# Fitting a nanobody to an ArsR family transcriptional regulator

The surface this nanobody covers on its target, an ArsR family transcriptional regulator, combines a helical face rich in charged and polar side chains with hydrophobic spots that extend onto a neighbouring loop and strand.

Target sequence: MVDDDVAALAETFRLLGDPNRLRIVLSCLDGPVGVGALADRVGLSQSLVSHHLRLLRATRLLKAGKAGRQVFYSLPDCHVRDMLTNLIDHMTEPHDHGTDAENDDDGRDDGEVRLR

Starting nanobody: EVQLVESGGGVVQPGGSLRLSCAASGFNFKSYKMYWYRQAAGIERELIASIGVLGPTEYVDSVKGRFTISRDNSENTMYLQMNSLRAEDTGLYYCARLYDSDDVDIEELLGGYDYWGQGTLVTVSS

The predicted pose of the binder on its target:
């Protein structure tokens, strides 16, 4: 039971470790996206993107829906969304330690907090 | 629960400037695309600007070059800097988090749970 959950989680991270799959998932942060738009954004053929989407859907990293005849993909819930944004925040955080203690969370510029 | 509170509205002369704020609470603000809408009397709400999770911004043509949307994720706040204001900019300005789908069938959830602020009034008059 617990071991099966760890294996499933490990597979999920392995799938996200592919840069093309990660770009596809990140492209869905701002809302649902169709296969054609995803292919354009990541620079892959629609057939290859569809292959990646099948894997991402199977692991619940994306979900599929329909609007008329078109299929759209989106993040499945806030947990996946928050995991992604928290990791991005961690990797890009400009203030690893806080000499900001002084006068500012960063009085010198606002550019460092774009994603927080 | 989820709250969006706009502020910064007021009365200003044509050519003037205002800065609107939207304070967000009750959700992980940095994880969501955010929107500014406005509504003039007798007109439907119209989108004026949006800012995505990773920072991309979009504007309708009527405000490009005059309005700037930004966000401060550490303060859970979105801003709208409005410059060169015109009489047609008069209206009630809303911030929003839209299309928060939490299910698998997008056809059934295109309307999702939307969250709106109460609005802040901007009046541009001489």
């Amino acid at each position: 039971m617990v071991d099966d959950d760890v294996a499933a989680l490990a597979e999920t991270f392995r799938l996200l470790g592919d840069p093309n799959r990660l770009r596809i998932v990140l492209s869905c942060l701002d809302g649902p996206v169709g296969v054609g738009a995803l292919a354009d954004r990541v620079g892959l053929s629609q057939s290859l993107v569809s292959h990646h989407l099948r894997l991402l859907r199977a692991t619940r990293l994306l979900k599929a829906g329909k609007a008329g005849r078109q299929v759209f993909y989106s993040l499945p819930d806030c947990h996946v969304r928050d995991m992604l944004t928290n990791l991005i925040d961690h990797m890009t955080e400009p203030h690893d330690h806080g000499t900001d203690a002084e006068n500012d969370d960063d009085g010198r510029d606002d550019g460092e907090v774009r994603l927080r | 629960e989820v709250q969006l509170v706009e502020s910064g509205g007021g009365v200003v002369q044509p050519g003037g400037s205002l800065r609107l704020s939207c304070a967000a609470s009750g959700f992980n603000f940095k994880s969501y695309k955010m929107y500014w809408y406005r509504q003039a009397a007798g007109i439907e709400r119209e989108l004026i600007a949006s800012i995505g999770v990773l920072g991309p911004t979009e504007y309708v043509d009527s405000v490009k070059g005059r309005f700037t949307i930004s966000r401060d994720n550490s303060e859970n706040t979105m801003y709208l800097q409005m410059n060169s204001l015109r009489a047609e900019d008069t209206g009630l300005y809303y911030c929003a988090r839209l299309y928060d789908s939490d299910d698998v069938d997008i056809e059934e959830l295109l309307g999702g749970y939307d969250y709106w602020g109460q609005g802040t009034l901007v009046t541009v008059s001489s």

All structures and binding outcomes here are computed predictions, not measurements. Numbering runs sequentially along each chain and follows no antibody scheme. Each candidate carries replacements in the nanobody's binding loops (CDR1, CDR2 and CDR3) and is compared with the reference, the best design so far.

## Leu54Ile and Tyr99Phe

Is this candidate predicted to bind more tightly or more loosely than the starting design?

Far more loosely, with no reliable placement on the target. In the reference, Leu54 of CDR2 rests against target Leu29 and Ile88, and Tyr99 of CDR3 against target Pro32. Moving a branch point and removing a hydroxyl look conservative, but either may spoil a close fit.

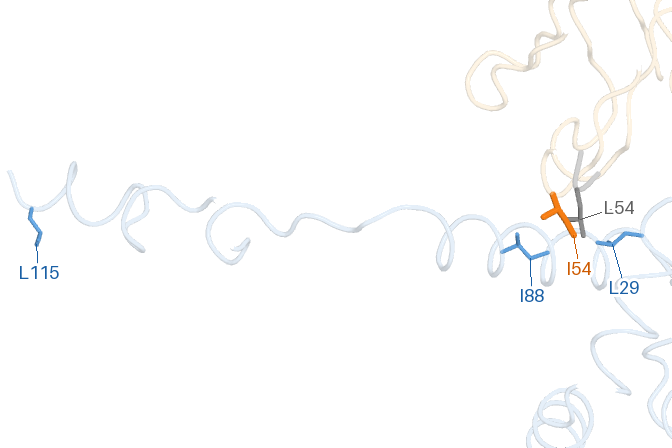
Leu54Ile, with the old side chain gray, the new one orange, and target Leu29 and Ile88 blue. Only one of the repeated predictions is pictured each time, with dashes for its possible hydrogen bonds; the description keeps to bonds found in a majority of the models.

## Lys33Tyr, Val104Leu and Asp105Ser

Does predicted binding survive these replacements intact?

No, it weakens greatly, and no convincing complex forms. Binder Lys33 originally lies against target Asp30, so tyrosine may sacrifice a favourable charge pairing. In CDR3, Asp105 only grazes target Lys66, and binder Val104 has no steady partner.

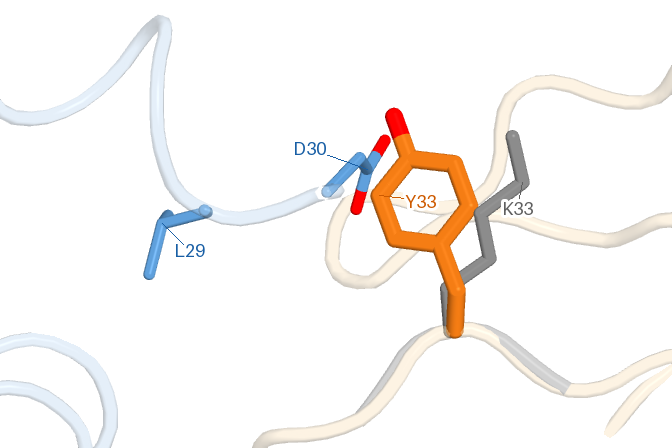
Lys33Tyr, overlaid on the reference pose near target Leu29 and Asp30.

## Gly52Leu, Val53Ile and Glu107Asp

Which is expected to bind more tightly, this candidate or the reference?

The reference, by far; the candidate's position is uncertain. Binder Val53 touches target Leu29 and hydrogen-bonds through its backbone to target Asp30, which binder Gly52 brushes. Added bulk may crowd this close approach of CDR2. Binder Glu107 has no regular contact to lose.

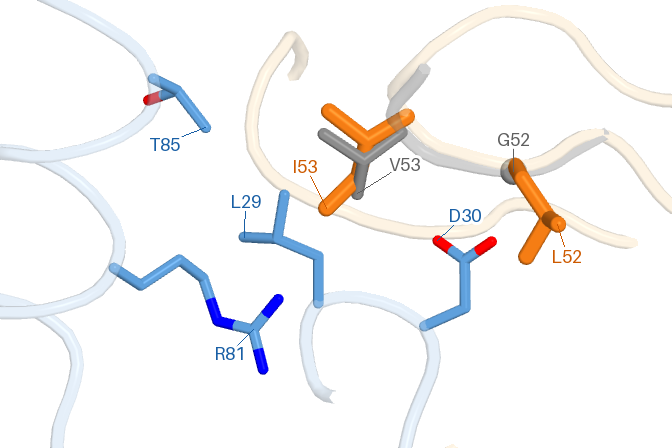
Val53Ile and Gly52Leu, overlaid on the reference pose near target Leu29, Asp30 and Arg81.

## Lys30Trp, Ile106His and Glu107Asn

Are these replacements a good or a bad idea for predicted binding?

A bad idea: it drops sharply, leaving no dependable pose. Binder Lys30 makes a hydrogen bond to target Asn86 and a salt bridge to target Asp89, a charge pairing tryptophan cannot supply. Histidine also brings polarity where binder Ile106 meets the hydrophobic target residues Pro32 and Phe72. Either could be costly.

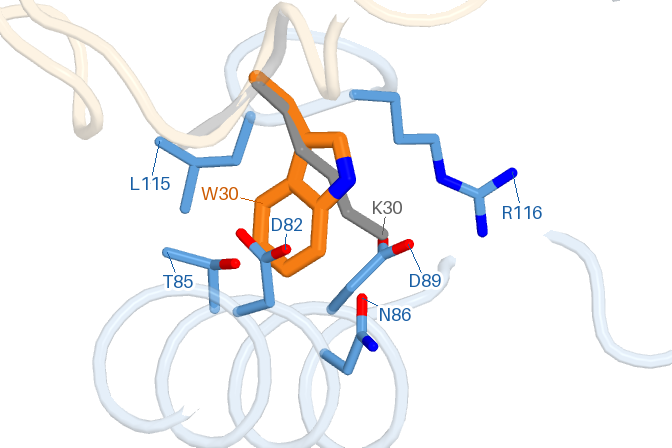
Lys30Trp, overlaid on the reference pose near target Asn86 and Asp89.

## Ser31Lys, Leu54Ile and Asp103Ser

Does this candidate weaken or strengthen the modelled association?

It weakens it severely, and no clear binding mode emerges. In the reference, Ser31 of CDR1 hydrogen-bonds to target Asp82 and Thr85, while its backbone bonds to target Arg81. Lysine is probably too long for that niche, although the recurring Leu54Ile may share the blame.

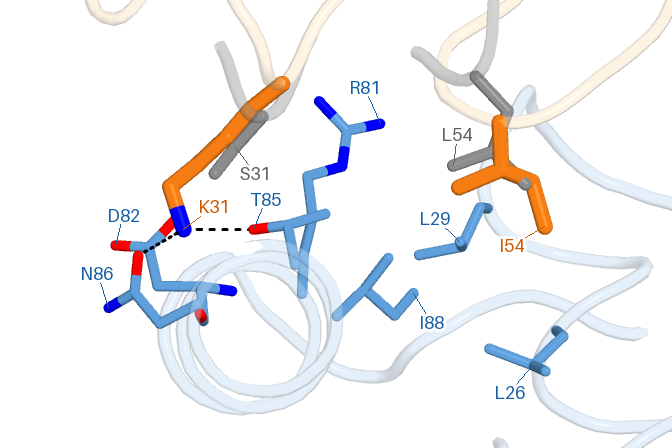
Ser31Lys and Leu54Ile beside target Leu29, Arg81, Asp82, Thr85 and Ile88.

## Ser31Asp, Leu54Pro and Ile106Leu

Should we expect tighter or looser binding from this combination?

Much looser, according to the prediction, which cannot place the binder reliably. Aspartate at binder position 31 would face the like charge of target Asp82. Proline may distort CDR2 beside target Leu29, and leucine changes the shape offered to target Phe72. These effects cannot be separated.

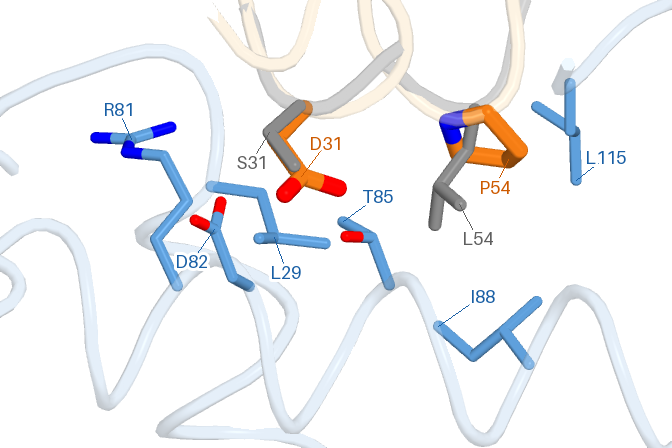
Ser31Asp and Leu54Pro, overlaid on the reference pose near target Leu29, Asp82 and Ile88.

## Lys30Ile, Ser31Asp and Asp105Val

Does modelled binding come through these replacements intact?

No, it falls steeply, and the pose becomes uncertain. Isoleucine cannot keep the salt bridge from binder Lys30 to target Asp89, and Ser31Asp adds an acid near target Asp82. A more negative CDR1 plausibly suits this acidic stretch of helix poorly.

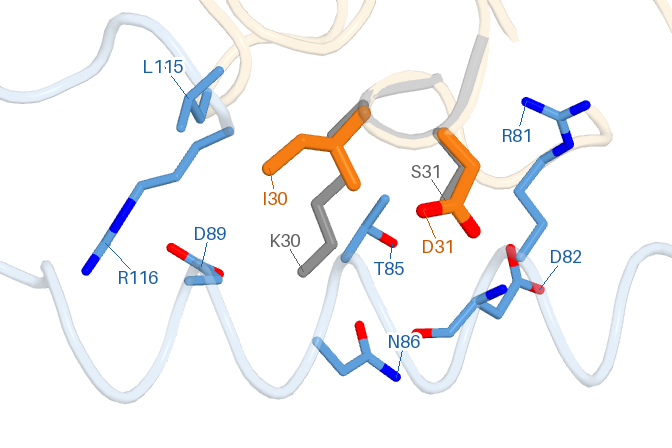
Ser31Asp and Lys30Ile, overlaid on the reference pose near target Asp82, Asn86 and Asp89.

## Phe29Asp, Ser31Arg and Asp103Trp

Between this candidate and the reference, which has the stronger predicted binding?

The reference, by a wide margin; the candidate finds no settled position. Arginine may overfill the space binder Ser31 occupies beside target Arg81. Binder Phe29 and Asp103 have no steady target contacts, but a phenylalanine here commonly supports CDR1 from within, so its loss could matter indirectly.

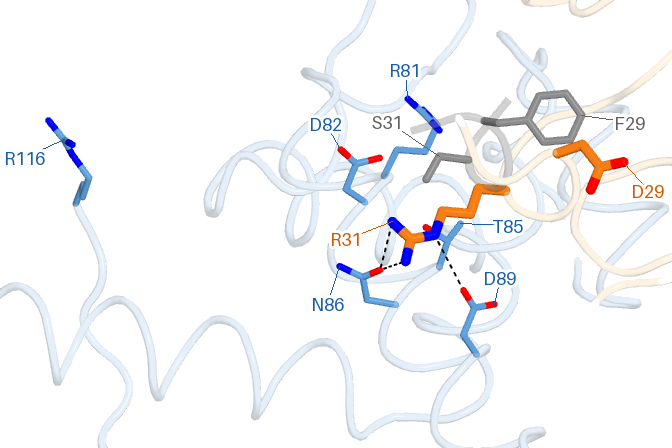
Ser31Arg and Phe29Asp beside target Arg81, Asp82 and Thr85.

## Tyr32Arg, Gly52Val and Tyr99Arg

Good idea or bad idea for computed affinity?

Bad: it drops a long way, with no trustworthy complex. Binder Tyr32 leans on target Arg81, where another arginine could be repelled. Tyr99Arg removes the ring lying against target Pro32, and Gly52Val may crowd target Asp30.

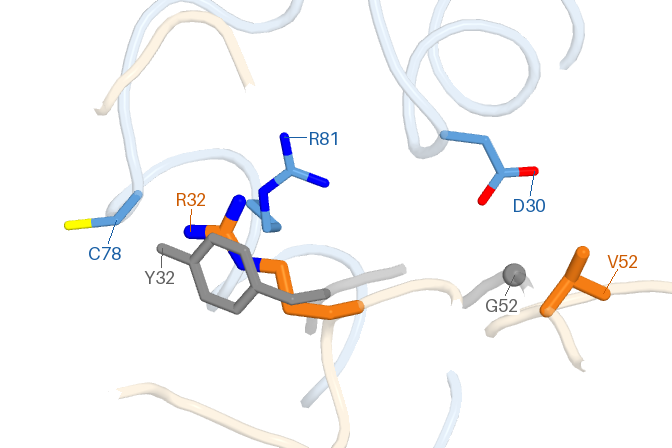
Tyr32Arg and Gly52Val beside target Asp30, Cys78 and Arg81.

## Val104Gly, Leu109Ile and Gly111Lys

Do these replacements weaken or strengthen the predicted association?

They strengthen it greatly, and all three pass into the new reference. None of the original CDR3 residues has a steady target contact. Now binder Ile109 rests on target Pro32 and binder Gly104 brushes target Lys63, while binder Lys111 stays unengaged.

The pose also shifts. Binder Ser101 gains a hydrogen bond to the backbone of target Leu75, binder Asp102 meets target Cys78, and binder Lys30 packs against target Asp89. A reseated CDR3 may explain the gain, though no single replacement can claim it.

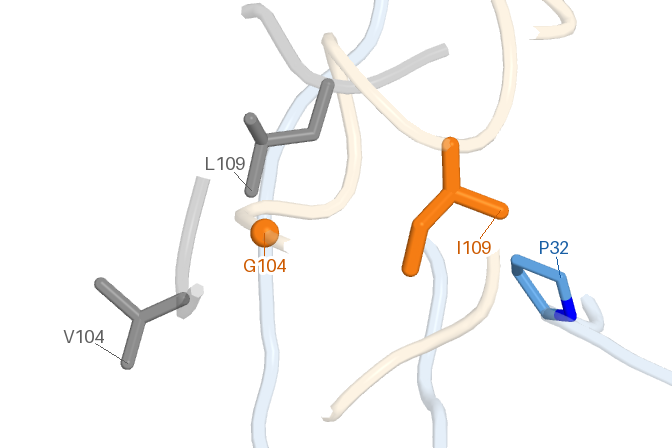
Leu109Ile and Val104Gly with target Pro32, the earlier binder overlaid on the candidate's pose.

## Lys30Asn and Ser31Gln

Is this candidate expected to bind more tightly or more loosely than the new reference?

Far more loosely, without a well-defined pose. Both amides can form hydrogen bonds, but asparagine lacks the charge and reach of binder Lys30 toward target Asp89, and glutamine may be too long for serine's place by target Asp82 and Thr85. Polarity alone appears insufficient.

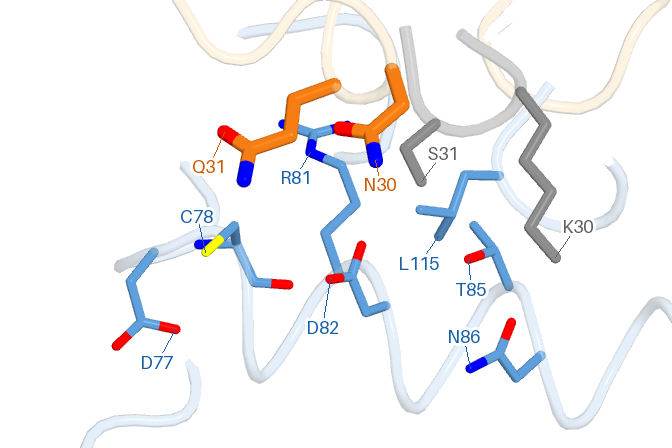
Ser31Gln and Lys30Asn beside target Arg81, Asp82, Thr85 and Asn86.

## Lys30Gln, Ser31Val and Val53Arg

Is predicted binding preserved with these replacements?

No, it weakens drastically, and the binder has no reliable placement. Glutamine cannot form the salt bridge to target Asp89, and valine has no hydroxyl for target Asp82 and Thr85. Val53Arg also puts a long, charged chain where a compact hydrophobe meets target Leu29.

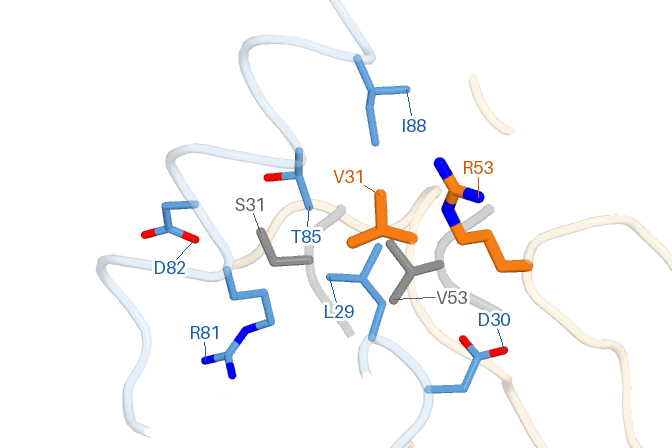
Val53Arg and Ser31Val beside target Leu29, Asp30, Asp82 and Thr85.

## Ser31Asn, Tyr32His and Gly104Ile

Which is modelled as the tighter binder, this candidate or the reference?

The reference, by a long way; the candidate's contacts are too uncertain to read. Even asparagine may be too large at binder position 31, and histidine offers target Arg81 a smaller ring than binder Tyr32 does. Gly104Ile adds bulk near target Lys63, with unknown effect.

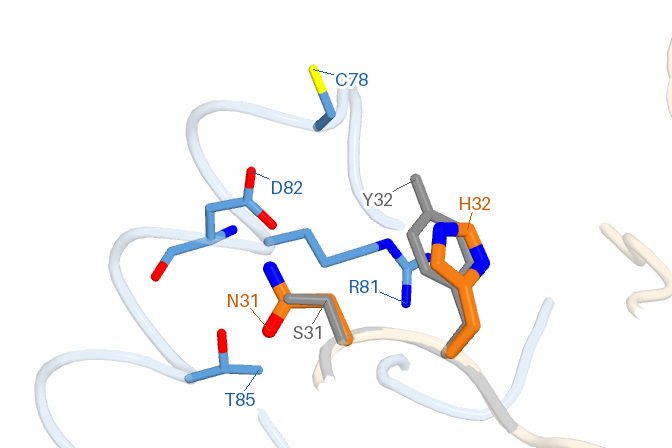
Ser31Asn and Tyr32His, overlaid on the reference pose near target Arg81, Asp82 and Thr85.

## Ser101Asp, Ile106Pro and Gly112Leu

Is this combination a good or a bad idea for predicted binding?

A bad one: binding drops, and the pose shifts. Binder position 101 trades hydrogen bonds with target Lys63 and Leu75 for contact with target Asp77 and a salt bridge to target Arg81. However, binder Asp100 loses its own bridge to that arginine, so the new pairing may add little.

Binder Ile106 sits against target Gly65 and Phe72, whereas proline only skims target Ala64 and Gly65. Binder Leu112 finds no steady partner, and new packing by binder Tyr99 and Ile109 apparently fails to compensate.

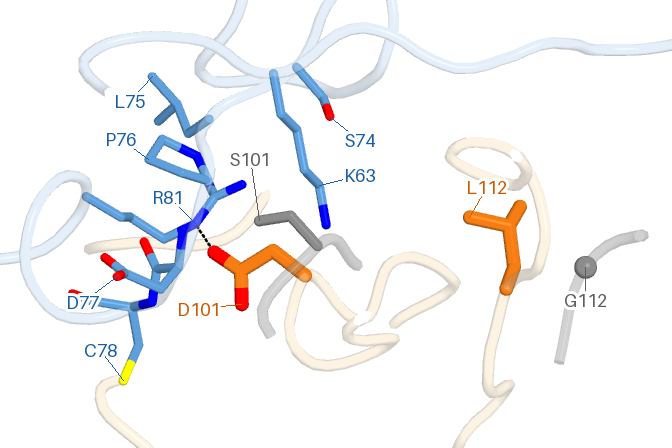
Ser101Asp and Gly112Leu with target Lys63, Leu75, Asp77 and Arg81.

## Val53Tyr and Ile109Val

Does this pair weaken or strengthen the computed association?

It weakens it greatly, leaving no credible pose. Tyrosine may be too bulky where binder Val53 approaches target Leu29 and Asp30, consistent with the candidates carrying isoleucine or arginine there. Ile109Val also shortens a side chain that touches target Pro32.

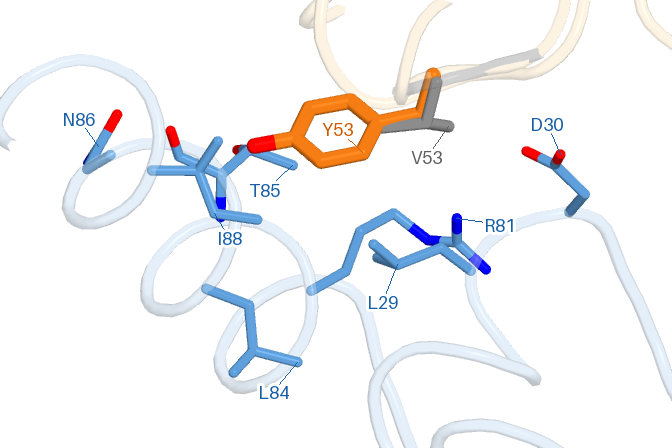
Val53Tyr, overlaid on the reference pose near target Leu29, Asp30 and Ile88.

## Leu98Pro and Gly104Val

Is this candidate predicted to bind more tightly or more loosely than the reference?

More tightly, and both replacements carry forward. Neither new residue contacts the target steadily, and the light touch on target Lys63 from binder position 104 disappears. Elsewhere, binder Ser101 gains a hydrogen bond to target Ser74, and binder Ser31 and Leu110 gain packing against target Thr85 and Pro32, respectively.

Proline may help set the shape of CDR3. The return to valine also suggests that glycine is not essential to the earlier gain.

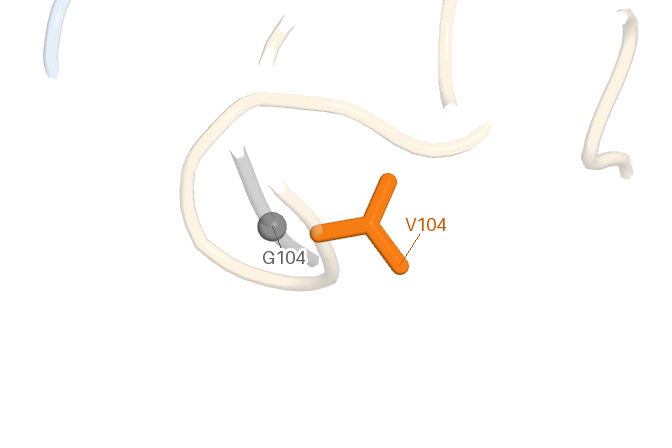
Gly104Val, with no target residue close enough to be drawn.

## Ser31Ala, Ser101Gly and Leu110Tyr

Does predicted binding survive this set intact?

No, it weakens greatly. Binder Ala31 keeps the packing and the backbone bond to target Arg81, but loses the hydrogen bonds to target Asp82 and Thr85. Ser101Gly gives up those to target Ser74 and Leu75. Binder Tyr110 still touches target Phe72 but leaves target Pro32. The missing serine hydroxyls are likely contributors, though neither is tested alone.

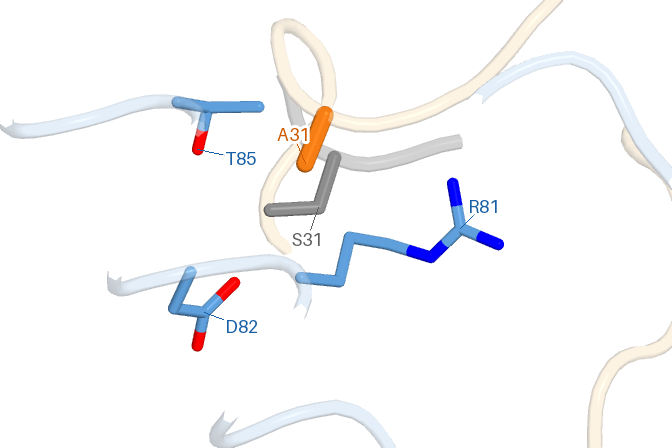
Ser31Ala beside target Arg81, Asp82 and Thr85.

## Pro56Ala, Thr57Ile and Asp114Tyr

Compare this candidate with the reference: which is expected to bind more tightly?

The candidate, and all three replacements are kept. Binder Ala56 grazes target Asp30 just as proline does, and binder positions 57 and 114 lack steady contacts before and after. A backbone-to-backbone hydrogen bond appears between binder Asp102 and target Pro76, but the replaced residues' own contacts do not explain the improvement.

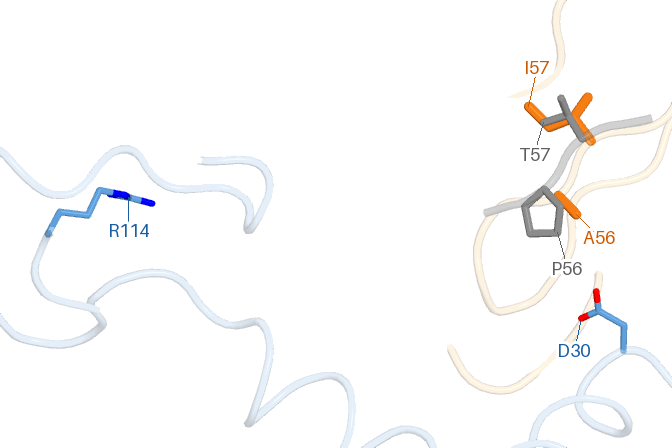
Pro56Ala and Thr57Ile with target Asp30 and Arg114.

## What this target wants from a binder

The best design overall carries Pro56Ala, Thr57Ile, Leu98Pro, Leu109Ile, Gly111Lys and Asp114Tyr. It is predicted to bind far better than the start, with a confidently modelled interface.

Final nanobody: EVQLVESGGGVVQPGGSLRLSCAASGFNFKSYKMYWYRQAAGIERELIASIGVLGAIEYVDSVKGRFTISRDNSENTMYLQMNSLRAEDTGLYYCARPYDSDDVDIEEILKGYYYWGQGTLVTVSS

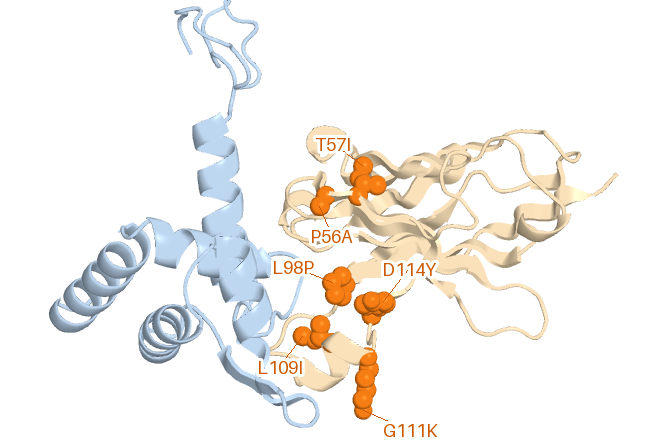
The final complex, with the target pale blue, the binder pale orange and side chains that differ from the start as orange spheres.

Because replacements always come in groups, the preferences at individual positions are inferences. Against the target helix running through Arg81 and Asp89, the predictions favour a precisely fitted, polar CDR1. Binder Asn28 bonds to target Asp82, the long, positive binder Lys30 reaches target Asp89, the small hydroxyl of binder Ser31 serves target Asp82 and Thr85, and the ring of binder Tyr32 covers target Arg81.

Around target Leu29, Asp30 and Ile88, they favour keeping binder Lys33, the minimal Gly52 and the aliphatic Val53 and Leu54. In CDR3, they favour an acidic Asp100 for target Arg81, hydrogen bonds from binder Ser101 and Asp102 to the target's Ser74–Pro76 stretch, and the hydrophobic binder residues Ile106, Ile109 and Leu110 over target Pro32 and Phe72.

The changes to avoid are added bulk at binder positions 31, 52 and 53, loss of the positive charge of binder Lys30, and removal of the bonding serine hydroxyls. Every predicted gain comes from changing residues with little or no prior target contact while leaving the established anchors in place.